The target is a bacterial DUF4286 domain-containing protein.

Target sequence: MATVLFMVKASIPKEKEEAFNRWYDEVHVPMFLQFNGAVSARRYKAILGEDKYQYLAMYELKDEATFQKLMDSDHFKALKADYDAKFGSVSERARVAYVQVFP

Starting nanobody, numbered sequentially along the chain: QLQLVETGGGLVKPGGSLRLSCVVSGFTVSSYVMAWVRQAPGKELEWVSSILSEVGFTYYEDSVKGRFTISTDNAKNTLYLQMSSLKPEDTAVYYCARLGAGPRGMGYWGQGTQVTVSS

Folding the sequences together gives this model.
Amino acid sequence: MATVLFMVKASIPKEKEEAFNRWYDEVHVPMFLQFNGAVSARRYKAILGEDKYQYLAMYELKDEATFQKLMDSDHFKALKADYDAKFGSVSERARVAYVQVFP
Amino acid sequence: QLQLVETGGGLVKPGGSLRLSCVVSGFTVSSYVMAWVRQAPGKELEWVSSILSEVGFTYYEDSVKGRFTISTDNAKNTLYLQMSSLKPEDTAVYYCARLGAGPRGMGYWGQGTQVTVSS
Repeated sequence: MATVLFMVKASIPKEKEEAFNRWYDEVHVPMFLQFNGAVSARRYKAILGEDKYQYLAMYELKDEATFQKLMDSDHFKALKADYDAKFGSVSERARVAYVQVFP
Repeated sequence: QLQLVETGGGLVKPGGSLRLSCVVSGFTVSSYVMAWVRQAPGKELEWVSSILSEVGFTYYEDSVKGRFTISTDNAKNTLYLQMSSLKPEDTAVYYCARLGAGPRGMGYWGQGTQVTVSS
């Protein structure tokens, strides 16, 4: 069954970075992973090239139907609202999603 | 030093009720995703319910919806699981946990409390 990678890039000012990463790792990602059909999550820091966004959260969903349910869910609305309340004024995001085409 | 201490388990007949408590020290219970996780004899761990009190988020596994209620008392830094309409299938060790985000999703866990539902 083809999985989906849901990717959220984020910017954060240097002075907010430590608090942002701690909250993201300890609160935000664990909350995301409570969604039924969320398979895994990993976070990455940019190391090469010019990228407006220093951080990438990469979430794997079990299939495209599950991804669509997430996008329409109160769960995702709550995730966005919490992010916005805590970091929305200082952090920009870009979201993309890819469906697995290989293997 | 972080501590999570579960109490409230015991033997109860089918249809009965129990309330599990987890007293937390070392961090503020309302600020983290807290969970009840159970393991029945010979079975894998099963995530029962989760709460992020600060945000008003709760989650329930389908088999316990309508029967179990997760909550916190933030003044006492305590997590609860109110269980009602208990079934033999609910027999398990119940763990209080602060969930993490690592490859295995493991965080901090208590010692567990035994719940046995039997005639």

Nothing here was measured in an experiment: structures and binding effects alike are computational predictions.

The first mutant is L52W, in CDR2 of the binder, where leucine rests against the target's Val27. It is expected to be a much weaker binder than the starting design, which remains the incumbent, the best design so far and the basis for the next mutant. No reliable binding arrangement emerges. The indole ring is probably too large for the space beside the target's helices.

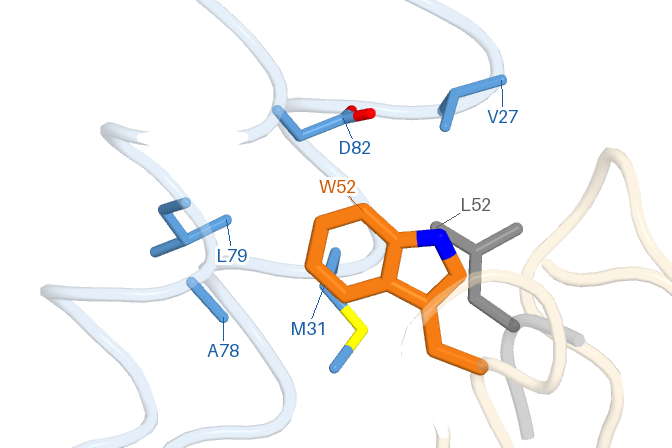
L52W, with the old side chain gray, the new one orange, and target residues Val27, Met31, Ala78, Leu79 and Asp82 blue. Only one of the repeated predictions is pictured each time, with dashes for its possible hydrogen bonds; only those that persist from model to model count as bonds in the text.

V33L+R98Y changes a CDR1 valine that sits against the target's Pro30 and Met31, along with a CDR3 arginine that grazes its Glu26. The modelled interface deteriorates sharply, and the pair is dropped. The nanobody can no longer be placed with confidence. Leucine may crowd the helix, or losing arginine may remove a useful attraction to the glutamate.

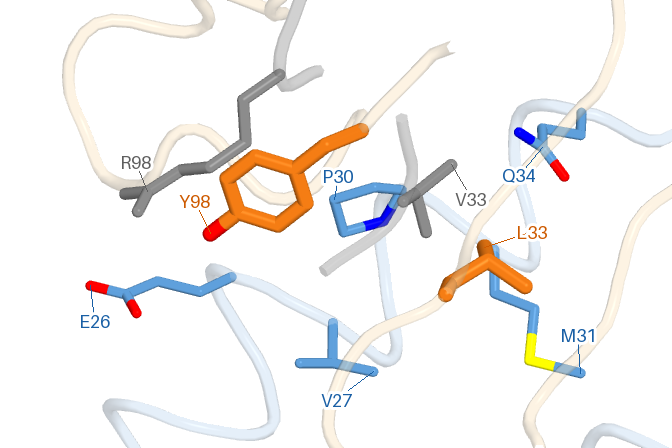
V33L+R98Y beside target residues Glu26, Val27, Pro30, Met31 and Gln34.

In Y32K, lysine replaces a CDR1 tyrosine lying across the target's Glu26 and Val27. This mutant is expected to be a weaker binder, so tyrosine stays. Lys32 forms a salt bridge with Glu26 but gives up the packing on both target residues. An exposed ion pair competes with water and apparently does not repay the loss of the ring.

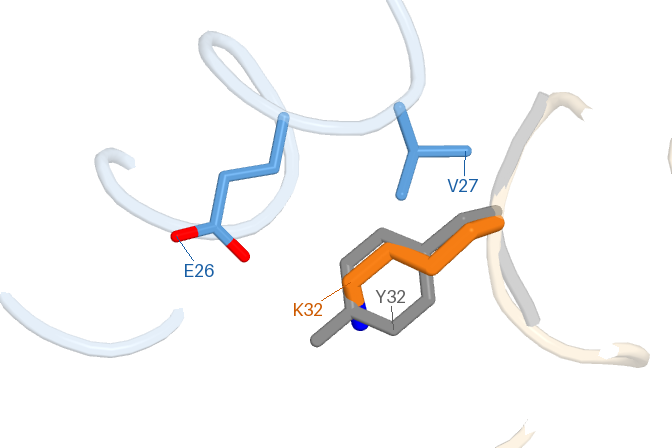
Y32K with the target's Glu26 and Val27.

M106A shortens a CDR3 methionine that has no lasting contact with the target. The modelled interface is essentially unchanged, and the incumbent is retained. Alanine makes no lasting contact either, suggesting that this side chain contributes little to recognition.

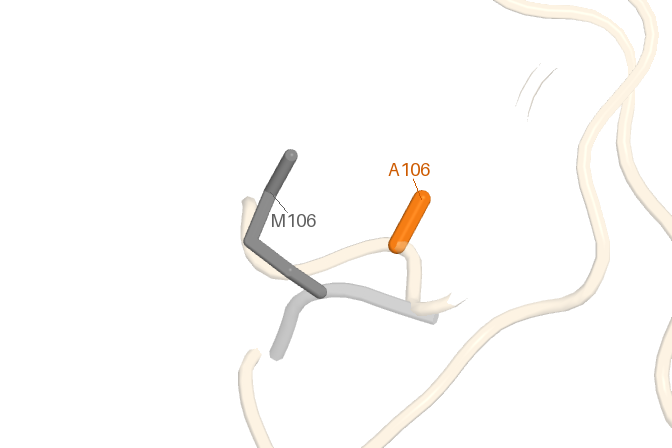
M106A, with no target residue near enough to be drawn.

S50Y+A101D alters two loops. In CDR2, Ser50 lies against the target's Gln34 and hydrogen-bonds to it, while Ala101 in CDR3 brushes the target's Asp25, Val29, Pro30 and Leu33. A much weaker binder is expected, and neither mutation is kept. The complex has no dependable geometry. Tyrosine may overfill the serine's place, and aspartate may be unwelcome beside an acid and several nonpolar side chains.

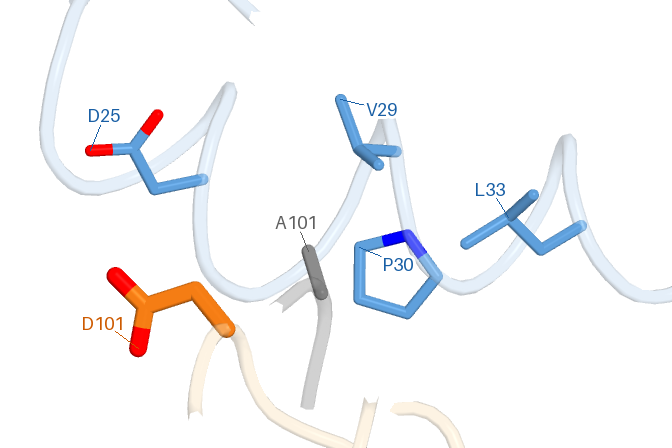
A101D laid onto the incumbent's pose, near target residues Asp25, Val29, Pro30 and Leu33.

L99V trims a CDR3 leucine that contacts the target's Gln34. The modelled interface deteriorates, leaving the incumbent in place. Valine touches both Pro30 and Gln34 of the target, and the binder's Trp47 gains a hydrogen bond to Gln34. These contacts do not explain the decline, a reminder that added contacts need not mean a better fit.

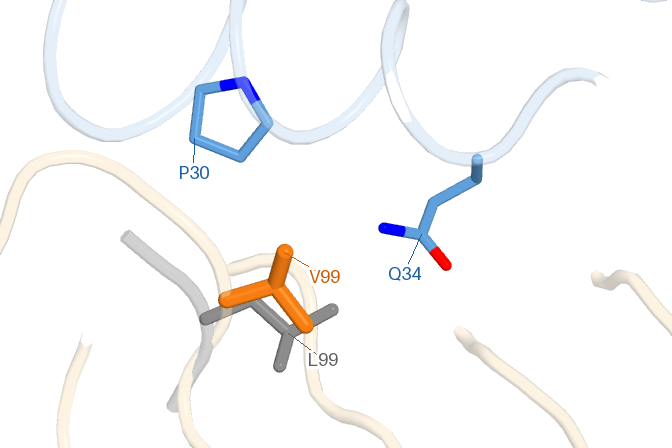
L99V next to the target's Pro30 and Gln34.

With Y59D, aspartate replaces a CDR2 tyrosine in marginal contact with the target's Gln34 and Asn36. The mutant is expected to be a far weaker binder and is discarded. No convincing complex forms in the model. The ring may matter more than its light contacts suggest, or a negative charge may be costly to accommodate here.

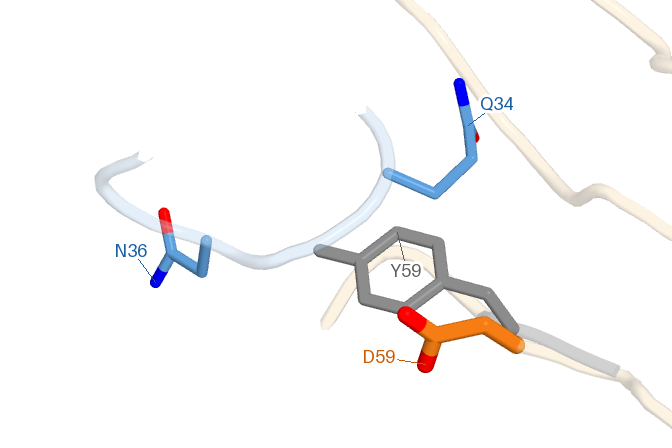
Y59D superposed on the incumbent's pose, with target residues Gln34 and Asn36.

V33N+G100L makes the valine facing the target's Pro30 and Met31 polar, and enlarges a CDR3 glycine that just reaches Pro30. The modelled interface deteriorates severely, so the incumbent stands. The binder's position becomes uncertain. Asparagine is plausibly a poor partner for this nonpolar patch, while leucine may demand room or restrict the loop.

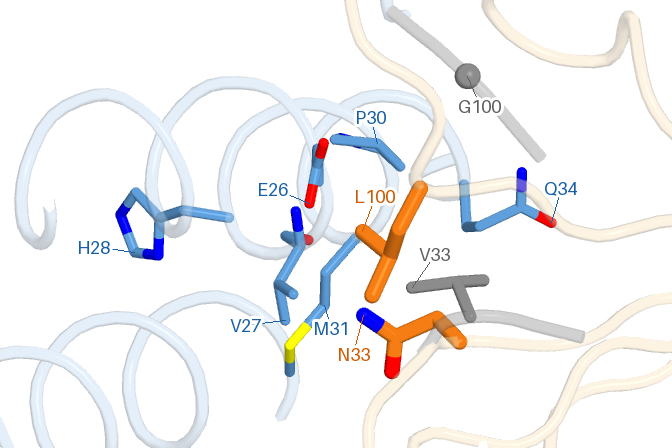
V33N+G100L laid onto the incumbent's pose, by target residues Glu26, Val27, His28, Pro30, Met31 and Gln34.

R98L+G100F puts hydrophobic side chains at two CDR3 positions that lightly touch the target's Glu26 and Pro30, respectively. The result is expected to be a much weaker binder and is set aside. Its contacts cannot be assigned with confidence. Phenylalanine may not fit where glycine sat, although the loss of arginine could also be responsible.

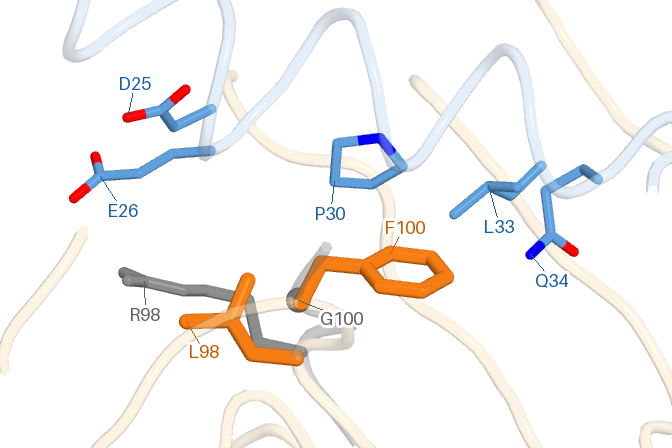
R98L+G100F overlaid on the incumbent's pose, with target residues Asp25, Glu26, Pro30, Leu33 and Gln34.

S50H+Y59S replaces the serine hydrogen-bonded to the target's Gln34 and the tyrosine skimming its Gln34 and Asn36. The modelled interface deteriorates, and the pair is not carried forward. The nanobody now docks differently: His50 hydrogen-bonds to the target's Asp74 and His75 and lies against these and Ala78, while the binder's Ser59 meets Asp74. The new contacts seem to be an inadequate substitute for the original fit around Gln34.

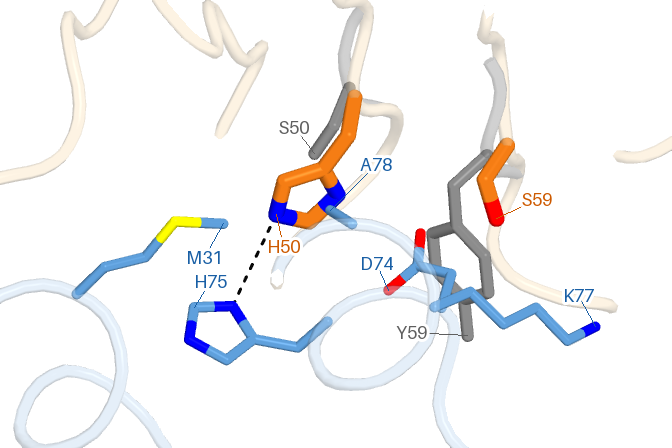
S50H+Y59S, with the old binder laid onto the new pose, near target residues Met31, Asp74, His75, Lys77 and Ala78.

L52V+G100Q shortens the leucine on the target's Val27 and gives a polar side chain to the glycine near its Pro30. A weaker binder is expected, so the incumbent holds. Val52 contacts the target's Met31 in place of Val27, Gln100 still only grazes Pro30, and the binder's Tyr59 settles against the target's Gln34. Lost reach toward Val27 is a plausible cause, though the two mutations cannot be separated.

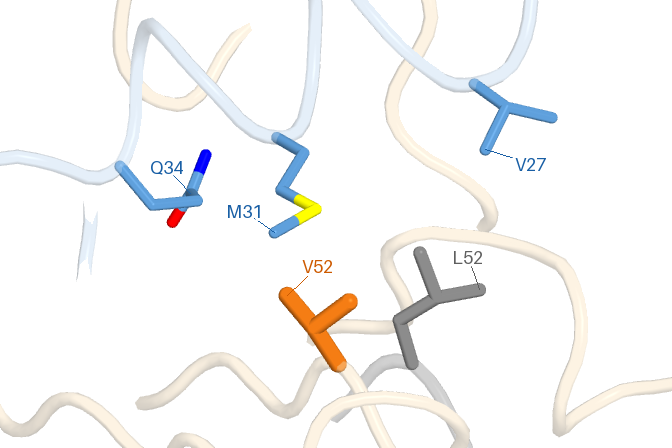
L52V among target residues Val27, Met31 and Gln34.

E54D+F57Y makes two conservative changes in CDR2. Glu54 forms a salt bridge with the target's Lys86, and Phe57 nestles against its Met31, Gln34 and His75. The modelled interface deteriorates greatly, and both changes are dropped. No trustworthy placement is found. Aspartate may fall short of the lysine, and the added hydroxyl may be awkward to bury.

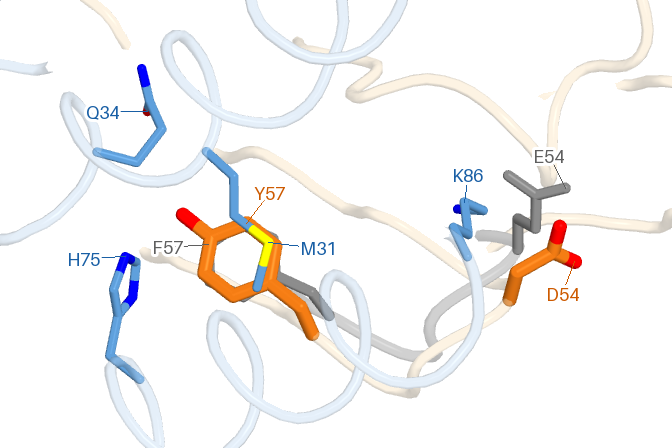
E54D+F57Y with the target's Met31, Gln34, His75 and Lys86.

V33F+L99Y introduces aromatic rings where valine meets the target's Pro30 and Met31 and leucine meets its Gln34. This mutant is expected to be a far weaker binder and goes no further. The model settles on no clear binding mode. Since both original residues already touch the same helix, the rings probably lack room.

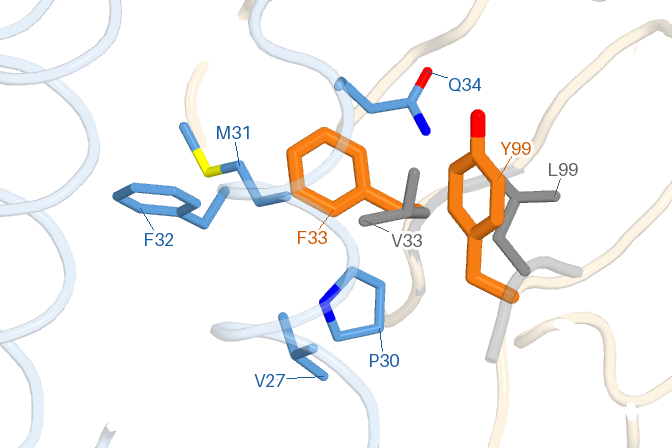
V33F+L99Y laid onto the incumbent's pose, facing target residues Val27, Pro30, Met31, Phe32 and Gln34.

S50N+L99E changes two binder residues that both contact the target's Gln34, the serine also through a hydrogen bond. The modelled interface deteriorates drastically, and the incumbent remains. The docking is too uncertain to reveal new contacts. Although both replacements can hydrogen-bond with glutamine in principle, asparagine may upset the close geometry, and glutamate may pay heavily for shedding water.

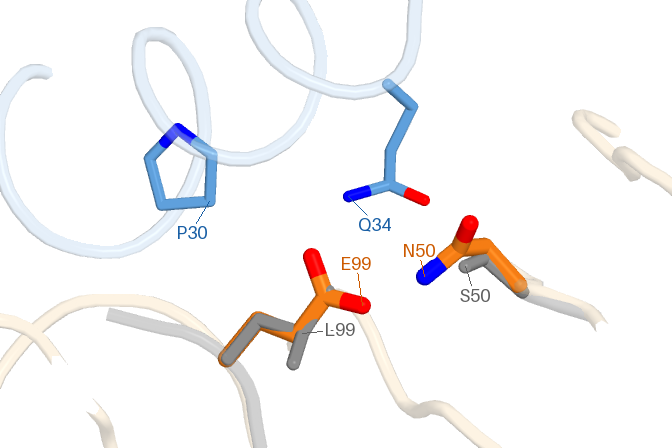
S50N+L99E superposed on the incumbent's pose, beside the target's Pro30 and Gln34.

F57W+L99A enlarges the ring against the target's Met31, Gln34 and His75 and cuts back the leucine on Gln34. The mutant is expected to be a much stronger binder and becomes the incumbent. Trp57 keeps the phenylalanine's partners and adds the target's Ala78, while Ala99 only brushes Pro30 and Gln34. The binder's Tyr59 now presses on the target's Gln34 and Phe35. There are apparent costs, as the binder's Val33 loses its packing on Pro30 and its Glu54 approaches the like-charged target residue Asp82. The broader indole may bridge the target's helices more fully, with alanine perhaps letting the loops adjust, but neither mutation is tested alone.

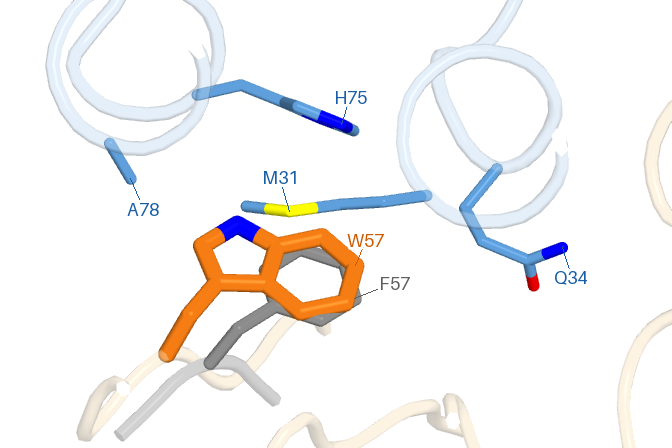
F57W with target residues Met31, Gln34, His75 and Ala78.

W57Y exchanges that tryptophan, in contact with the target's Met31, Gln34, His75 and Ala78, for tyrosine. The modelled interface deteriorates, so tryptophan is kept. Tyr57 retains Met31 and His75 and hydrogen-bonds to the histidine, but loses Gln34 and Ala78. The binder's Trp47 picks up contact with Gln34, whereas its Tyr59 loses packing on the target's Gln34 and Phe35 and a hydrogen bond to the Asn36 backbone. Broad aromatic coverage appears more valuable here than an extra polar interaction.

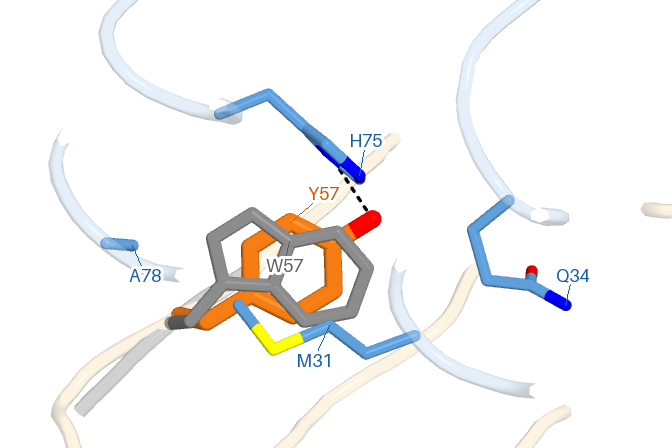
W57Y beside the target's Met31, Gln34, His75 and Ala78.

G102E adds an acidic side chain to a CDR3 glycine that just touches the target's Leu33. The modelled interface improves, making this mutant the incumbent. Glu102 itself still only skims Leu33. Elsewhere, the binder's Pro103 gains packing on the target's Leu33 and Ala38, and its Tyr32 on the target's Glu26, while its Tyr59 loses the Phe35 contact and the bond to the Asn36 backbone. The benefit is probably indirect: replacing a flexible glycine may favor a loop shape that brings the neighboring proline onto the target.

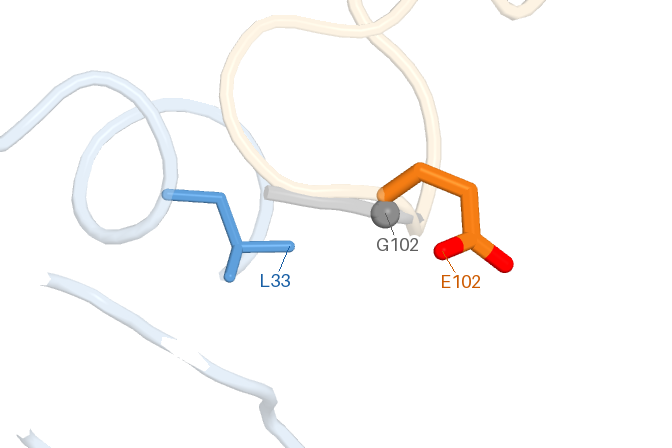
G102E near the target's Leu33.

The best design overall is F57W+L99A+G102E, which is expected to be a much stronger binder than the starting nanobody and has a confidently predicted interface.

Final sequence: QLQLVETGGGLVKPGGSLRLSCVVSGFTVSSYVMAWVRQAPGKELEWVSSILSEVGWTYYEDSVKGRFTISTDNAKNTLYLQMSSLKPEDTAVYYCARAGAEPRGMGYWGQGTQVTVSS

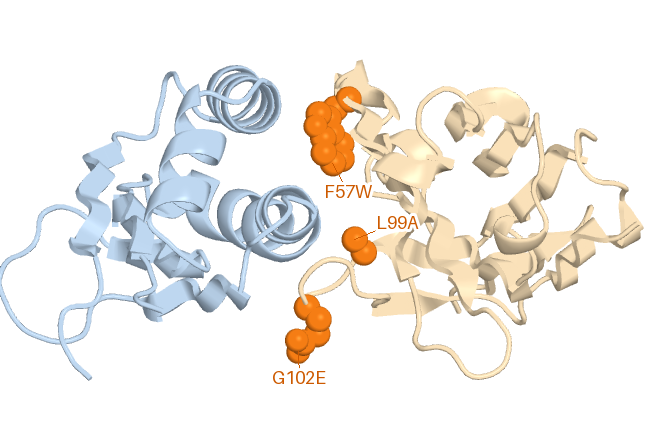
The whole final complex, with the target pale blue, the binder pale orange and the side chains that differ from the start as orange spheres.

The predictions favor a binder that covers the target's helical surface from Glu26 to Gln34 and reaches across to His75, Ala78, Asp82 and Lys86. CDR2 carries much of this interface. Position 57 is best served by a broad aromatic side chain, with tryptophan spanning the target's Met31, Gln34, His75 and Ala78. A small hydrogen-bonding serine at 50 and a tyrosine at 59 help enclose Gln34. The binder's Leu52 and Val55 supply moderately sized nonpolar contacts with the target's Val27 and Asp82, and its Glu54 pairs with Lys86 despite lying near Asp82.

In CDR1, the models favor an aromatic ring at 32 over the target's Glu26 and Val27, and a compact valine at 33 against its Pro30, Met31 and Gln34. In CDR3, they prefer glutamate to glycine at 102. Next to it, Pro103 rests on the target's Leu33, Ala38 and Val39, and Arg104 lies along its Gln34 and Asn36 while hydrogen-bonding to the backbone of Leu33 and Gln34. Alanine at 99 is favored as part of the pair with Trp57, and valine there on its own does worse than leucine.

The predictions argue most directly against tryptophan at binder position 52, aspartate at 59, and trading aromatic coverage for a salt bridge at 32 or a hydrogen bond at 57. Larger residues at 33, 50 and 100 also look unfavorable, as does replacing Arg98 or shortening Glu54, though that evidence comes only from paired mutations.